The target is an OsmC family protein from Gammaproteobacteria, possibly a single domain of it. Its binding site spans two mostly helical stretches: one carries F46, Q49, Y50, Q53 and V54, and the other runs from loop residues A92 and R93 to K103.

Target sequence: MVFETNVGEHKILNDVPPTPDWGGKGRHPTPPDYFVASLSSCIAAFVVQYCNQVGIDSSDMTVEISYEKATNPAHLRDLAVSINLPNAEIGARAEAIKRVSGKCTVHETICKMNTLPINVYDKSAVREKHDADLRSSAS

Starting binder, a 91-residue minibinder: SANLLEKYGVDPTPAEIREVVRRAMRAGRRRARRRLREAGLGDDPEAVETAVADVDVELFMLKQAAMEARRQGDKEGLREFLETADRVINQ

The two are predicted to dock like this:
């Protein structure tokens, strides 16, 4: 089952896992794949900007994320980040690069998450909201 | 030298913001390394690495905040950026 997700003006495609239970066909990344990809991209953007600021050659940089898939419930654990700068000598800046990577938005969001409210609305709730809006605008 | 608010007002360009941060990082690192030498830690790799990170991360994040303030037209945020960088460069 393929989903289309709107990200501002962009669209991305997702597939469900290619397992008998889910029936995905490997046509697109799964939602967990995009979660890990968003983290790697966020780290890369921050590290490249820092490298450019201080004159470190970030050409051919890679950000690799390893992880384990856990069960009961299904989730990702033991995520580990490797930042590779094959064309650079970083000297005394390794700790700065590590800390900059931890300042990226996705990393900060993971570490500061407390709650995730989920709201569900059916056609009765939409009808009630519409009626309330009409009464408010008539005042 | 003249302070950064006098030079740029509250309207530095992105290139000027990056240059101000480069100057602040150099000044801050020189000051931090001097303090380490005075404490007998000038050749301690972990102490040096931590001191560089303290300076660079603070000022890199200050740059990110300044760029956001510029996009939003937040002149008070740009004033705070220039005042903070000026203290680092000139103190």
């Amino acid at each position: 089952m393929v989903f289309e997700t709107n990200v501002g003006e962009h669209k991305i495609l997702n597939d469900v896992p290619p397992t008998p239970d889910w029936g995905g066909k490997g046509r697109h990344p799964t939602p967990p794949d995009y979660f890990v990809a968003s983290l790697s991209s966020c780290i890369a953007a921050f590290v490249v900007q820092y490298c450019n600021q201080v004159g470190i050659d970030s050409s051919d940089m890679t950000v690799e994320i390893s992880y384990e898939k856990a069960t009961n419930p299904a989730h990702l654990r033991d995520l580990a980040v490797s930042i590779n700068l094959p064309n650079a000598e970083i000297g005394a800046r390794a700790e700065a690069i590590k800390r900059v990577s931890g300042k990226c938005t996705v990393h900060e969001t993971i570490c500061k998450m407390n709650t995730l409210p989920i709201n569900v609305y059916d056609k009765s709730a939409v009808r009630e909201k519409h009626d309330a809006d009409l009464r408010s605008s008539a005042s | 030298s003249a302070n950064l608010l006098e030079k740029y007002g509250v309207d530095p360009t992105p290139a000027e913001i990056r240059e101000v941060v480069r100057r602040a990082m150099r000044a801050g690192r020189r000051r931090a390394r001097r303090r380490l030498r005075e404490a007998g830690l000038g050749d301690d790799p972990e102490a040096v690495e931590t001191a560089v990170a303290d300076v660079d991360v603070e000022l890199f994040m200050l740059k990110q905040a300044a760029m956001e303030a510029r996009r939003q037209g937040d002149k008070e945020g740009l004033r705070e950026f220039l005042e903070t960088a000026d203290r680092v460069i000139n103190q």

The binder's helix 3 lies across both stretches, while helix 2 meets the target mainly around Q53. All structures and outcomes here come from computational prediction and assessment of the interface, not from measurement. Substitutions always refer to the binder.

## Variant 1

A53Q/M61I scores far below the starting design, with no reliable pose. In helix 3, A53 sits against target E95, A96 and R99, where glutamine may not fit. Branched isoleucine may also lack methionine's reach toward target F46 and K103.

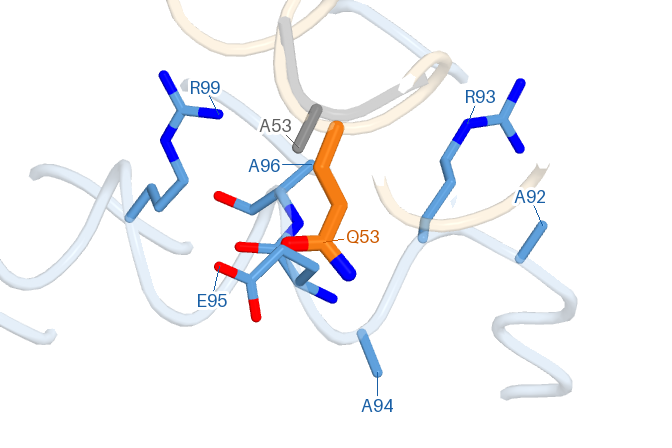
A53Q laid onto the earlier pose near target E95, A96 and R99, with the old side chain gray, the new one orange and target residues blue. Throughout, dashed lines are the polar contacts of just the one model drawn; a bond that most other predictions lack is treated as absent in the text.

## Variant 2

R22H/D54Y/F60L/K63Y underperforms badly in silico, and its placement is uncertain. Binder D54 can no longer pair with target R99, and leucine offers less surface than F60 to target F46, Q49, Y50 and V100. Replacing K63 also risks its hydrogen bond to target Q53.

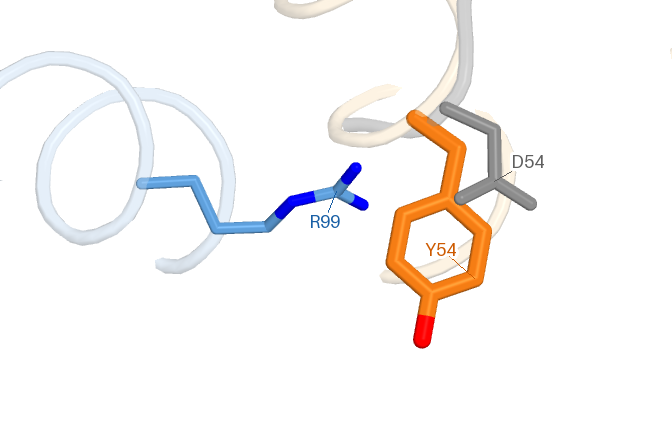
D54Y laid onto the earlier pose beside target R99.

## Variant 3

V52I/A53P/D56N/K63N is predicted to destabilize the complex severely, leaving no dependable model. Proline probably distorts helix 3 where it meets the target. Asparagine might preserve binder D56's hydrogen bond to target Y50, but cannot form its salt bridge with target R93.

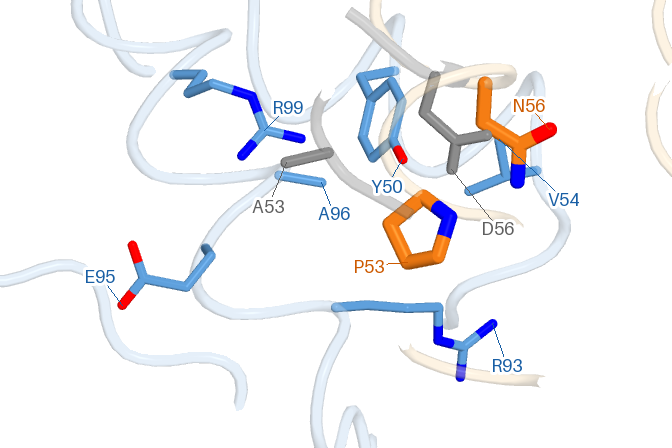
D56N and A53P with target Y50, R93, E95, A96 and R99.

## Variant 4

R22L/E49R scores below the starting design. Binder position 22 stays marginal, while position 49 shifts its packing from target E95 to A92. Binder V57 gains contact with target A96, but K63 loses its hydrogen bond to target Q53, which may be the greater cost.

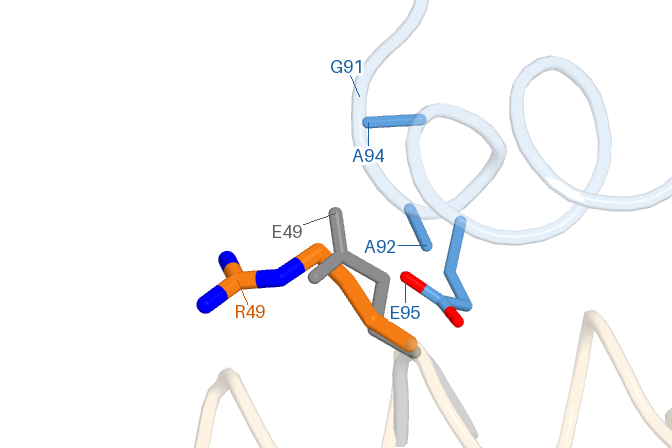
E49R near target A92 and E95.

## Variant 5

R22K/D54N/V57S/F60W falls far below the starting design and cannot be placed with confidence. Binder D54's charge and V57's nonpolar surface, both directed at target R99, disappear together. Tryptophan may also be too large for F60's place beside target Y50.

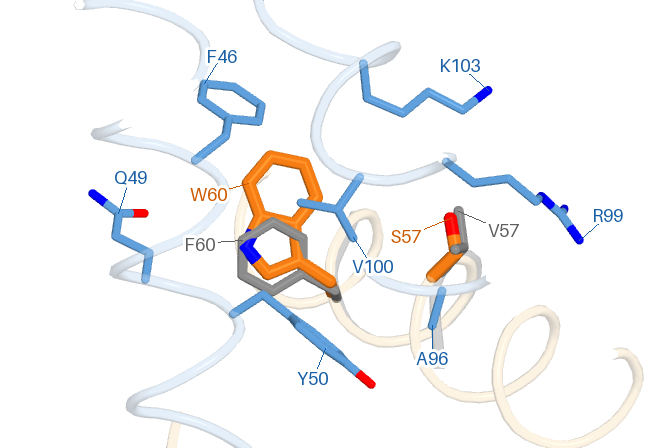
F60W and V57S laid onto the earlier pose near target F46, Y50, R99 and V100.

## Variant 6

A53D/M61E/K63N/G77A underperforms heavily in silico, yielding no trustworthy pose. Aspartate brings a negative charge close to target E95, and glutamate replaces a methionine that packs against target F46; both seem unfavorable. Binder G77, in helix 4, has no consistent target contact to lose.

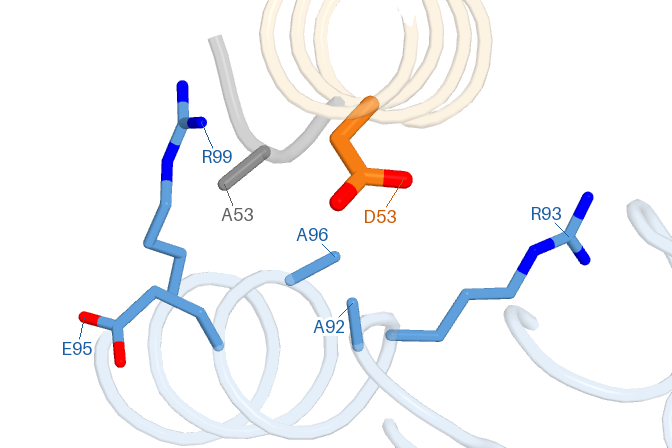
A53D near target E95, A96 and R99.

## Variant 7

With R29Y/D54L, the model predicts a strongly destabilized complex and no clear pose. Tyrosine removes binder R29's positive charge from beside target R93, which might seem helpful. However, leucine cannot replace binder D54's salt bridge to target R99, a plausible cause of the decline.

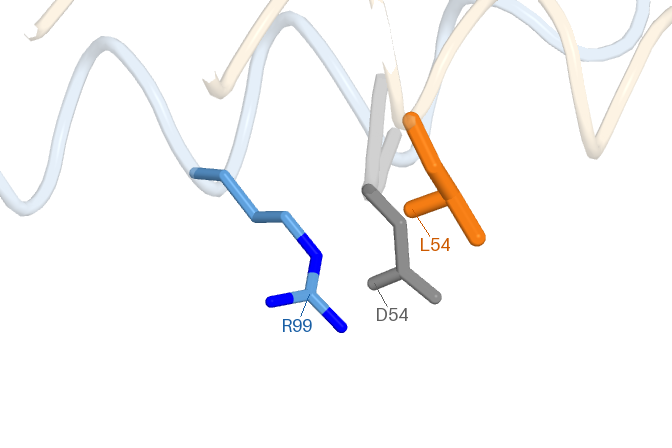
D54L beside target R99.

## Variant 8

R18Q/R29H scores about level with the starting design and is not kept. Binder position 18 retains its backbone hydrogen bond to target Q53. H29 only grazes target R93, presumably easing repulsion without adding much attraction, and binder E49 loses contact with target E95.

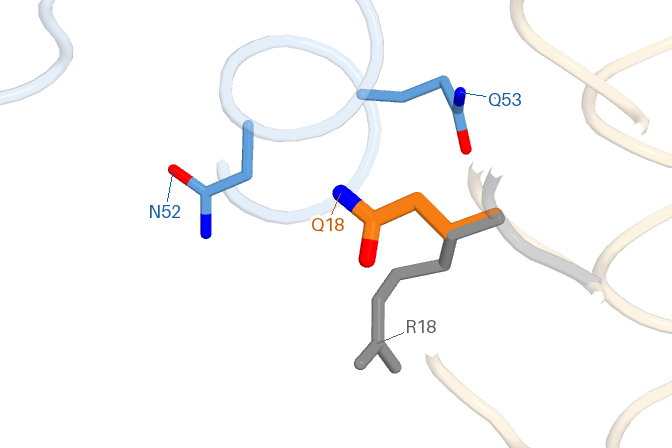
R18Q beside target N52 and Q53.

## Variant 9

V57Y/K63S underperforms the starting design in silico. Tyrosine keeps valine's packing on target R99 and extends to target K103, adding packing and a hydrogen bond. Yet short S63 hardly reaches target Q53, and losing lysine's hydrogen bond there may outweigh these gains.

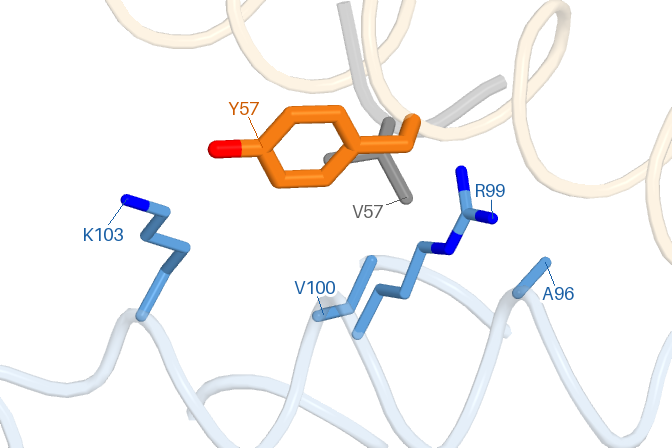
V57Y near target R99, V100 and K103.

## Variant 10

D56L/V57E is predicted to destabilize the complex greatly, and no convincing pose emerges. Leucine gives up binder D56's polar bonds to target Y50 and R93. Glutamate at 57 could in principle pair with target R99, but the combination shows no sign of a rescue.

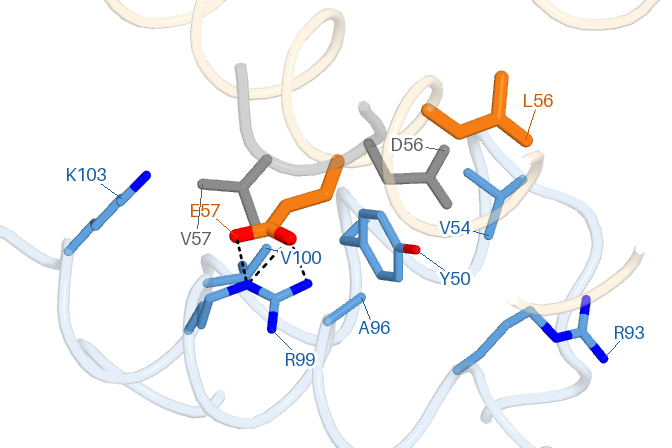
V57E and D56L with target Y50, R93, R99 and K103.

## Variant 11

P45E/K63Q scores below the starting design. Binder position 45 stays clear of the target, and Q63 still hydrogen-bonds to target Q53. Binder R22 gains a bond to that residue's backbone, but V21 and E49 lose their packing on target Q53 and E95 respectively, perhaps explaining the drop.

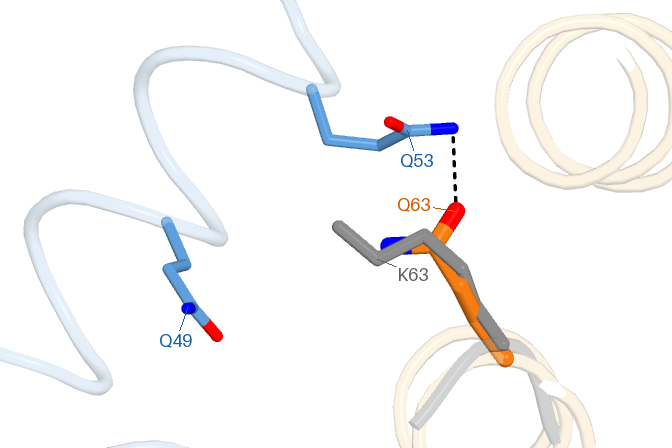
K63Q near target Q49 and Q53.

## Variant 12

R18L/R29L/E49I/D56E lands far below the starting design, without a credible pose. Three charged binder side chains become hydrophobic. Position 56 keeps its charge, but the longer glutamate may misalign with target Y50 and R93.

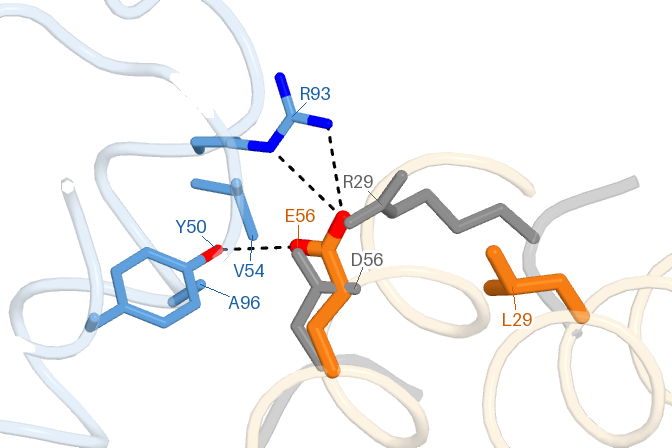
D56E and R29L near target Y50, V54 and R93.

## Variant 13

R22G/R29K underperforms by a wide margin in silico, with the pose unresolved. The old contacts explain little: binder R22 only brushes target N52 and Q53, and lysine preserves the like charge near target R93. Glycine may weaken helix 2.

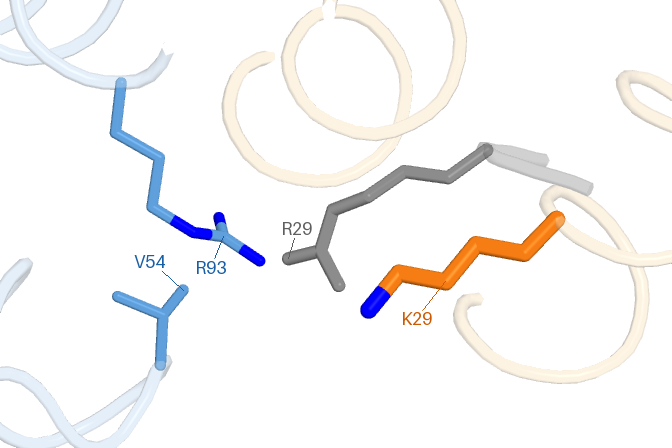
R29K near target V54 and R93.

## Variant 14

R22K/E49Q/E58Y/K63R scores above the starting design and becomes the best design so far. Binder R63 keeps lysine's hydrogen bond to target Q53, packs against it and also bonds to target Q49, as suits arginine's broad, donor-rich tip.

Binder position 49 moves from target E95 to A92, and V57 gains target A96, while K22 and Y58 contribute little direct contact. Variant 4 shows similar shifts and fares worse, which points toward R63 without isolating it.

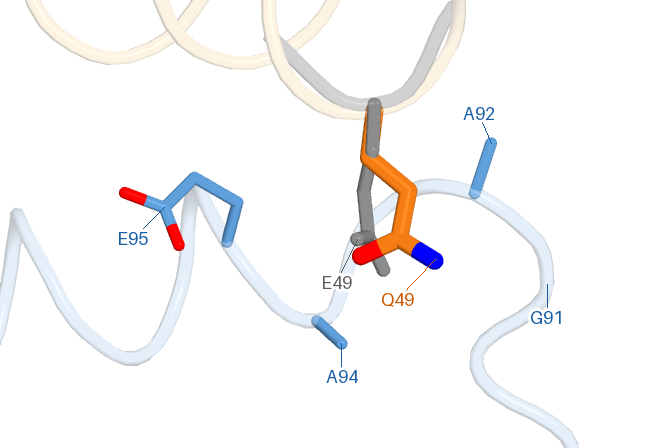
E49Q near target A92 and E95.

## Variant 15

V21I/K22R/D56E/V57I scores far below the best design so far, variant 14, and has no reliable pose. Each substitution is conservative, but the isoleucines add bulk against target Q53, A96 and R99. Glutamate again lengthens binder position 56, suggesting that fit matters there as well as charge.

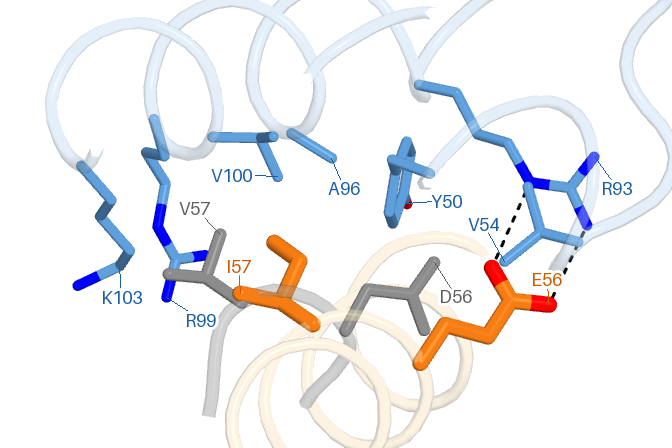
D56E and V57I with target Y50, R93, A96 and R99.

## Variant 16

R18H/Q49E/A53M/D54W is predicted to destabilize the complex sharply relative to variant 14, leaving its arrangement uncertain. Methionine probably crowds the space that binder A53 occupies against target E95, A96 and R99. Tryptophan adds further bulk and removes the salt bridge to target R99.

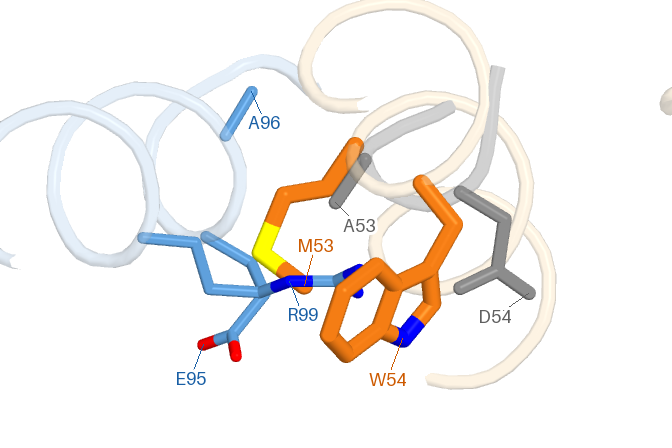
A53M and D54W laid onto the earlier pose near target E95, A96 and R99.

## Variant 17

R18E/R29E outperforms variant 14 in silico, and both substitutions are kept. Binder E29 turns a like-charge encounter with target R93 into a salt bridge, while E18 retains the backbone hydrogen bond to target Q53. Binder R63 loses its bond to target Q49. Given the unchanged outcome of R18Q/R29H, the new charge pair is the likeliest explanation, though neither substitution is tested alone.

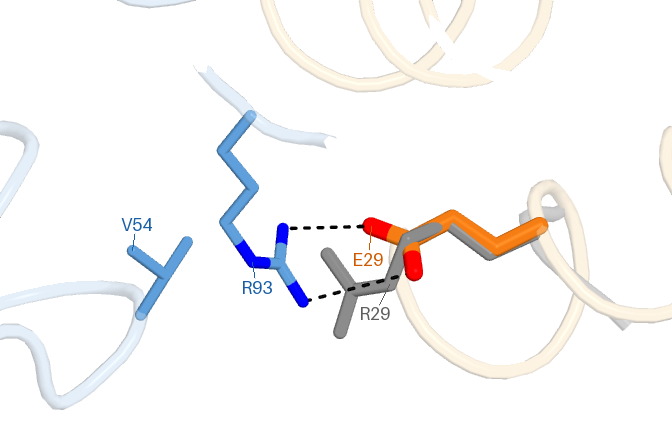
R29E near target V54 and R93.

## What the target wants

The best design overall is variant 17, which carries R18E/R22K/R29E/E49Q/E58Y/K63R. It scores above the start and has a confidently predicted interface.

Final sequence: SANLLEKYGVDPTPAEIEEVVKRAMRAGERRARRRLREAGLGDDPEAVQTAVADVDVYLFMLRQAAMEARRQGDKEGLREFLETADRVINQ

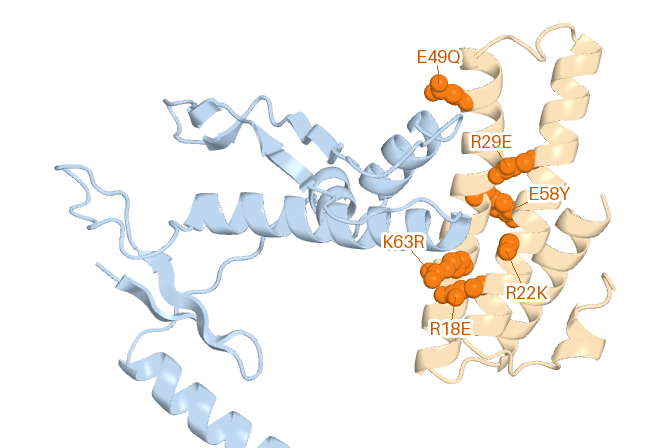
The whole final complex, with the target pale blue, the binder pale orange and side chains that differ from the start as orange spheres.

The predictions favor acidic side chains facing the target's arginines: binder E29 and D56 at R93, and binder D54 at R99. D56 also hydrogen-bonds to target Y50, and every variant replacing D54 or D56 fares much worse, although always alongside other substitutions.

The favored packing uses a small residue at binder position 53, valine at 57 against target R99 and K103, phenylalanine at 60 against target Y50 and V100, and methionine at 61 against target F46. Target Q53 takes packing from binder V21 and M25, a backbone bond at position 18, and a long donor at 63, preferably arginine. Binder Q64 hydrogen-bonds to target Q49.

The predictions argue against bulk or charge at binder position 53, a positive charge at 29, short side chains at 63, and introducing proline or glycine within the contacting helices. These preferences are inferred from combined substitutions, and actual binding remains untested.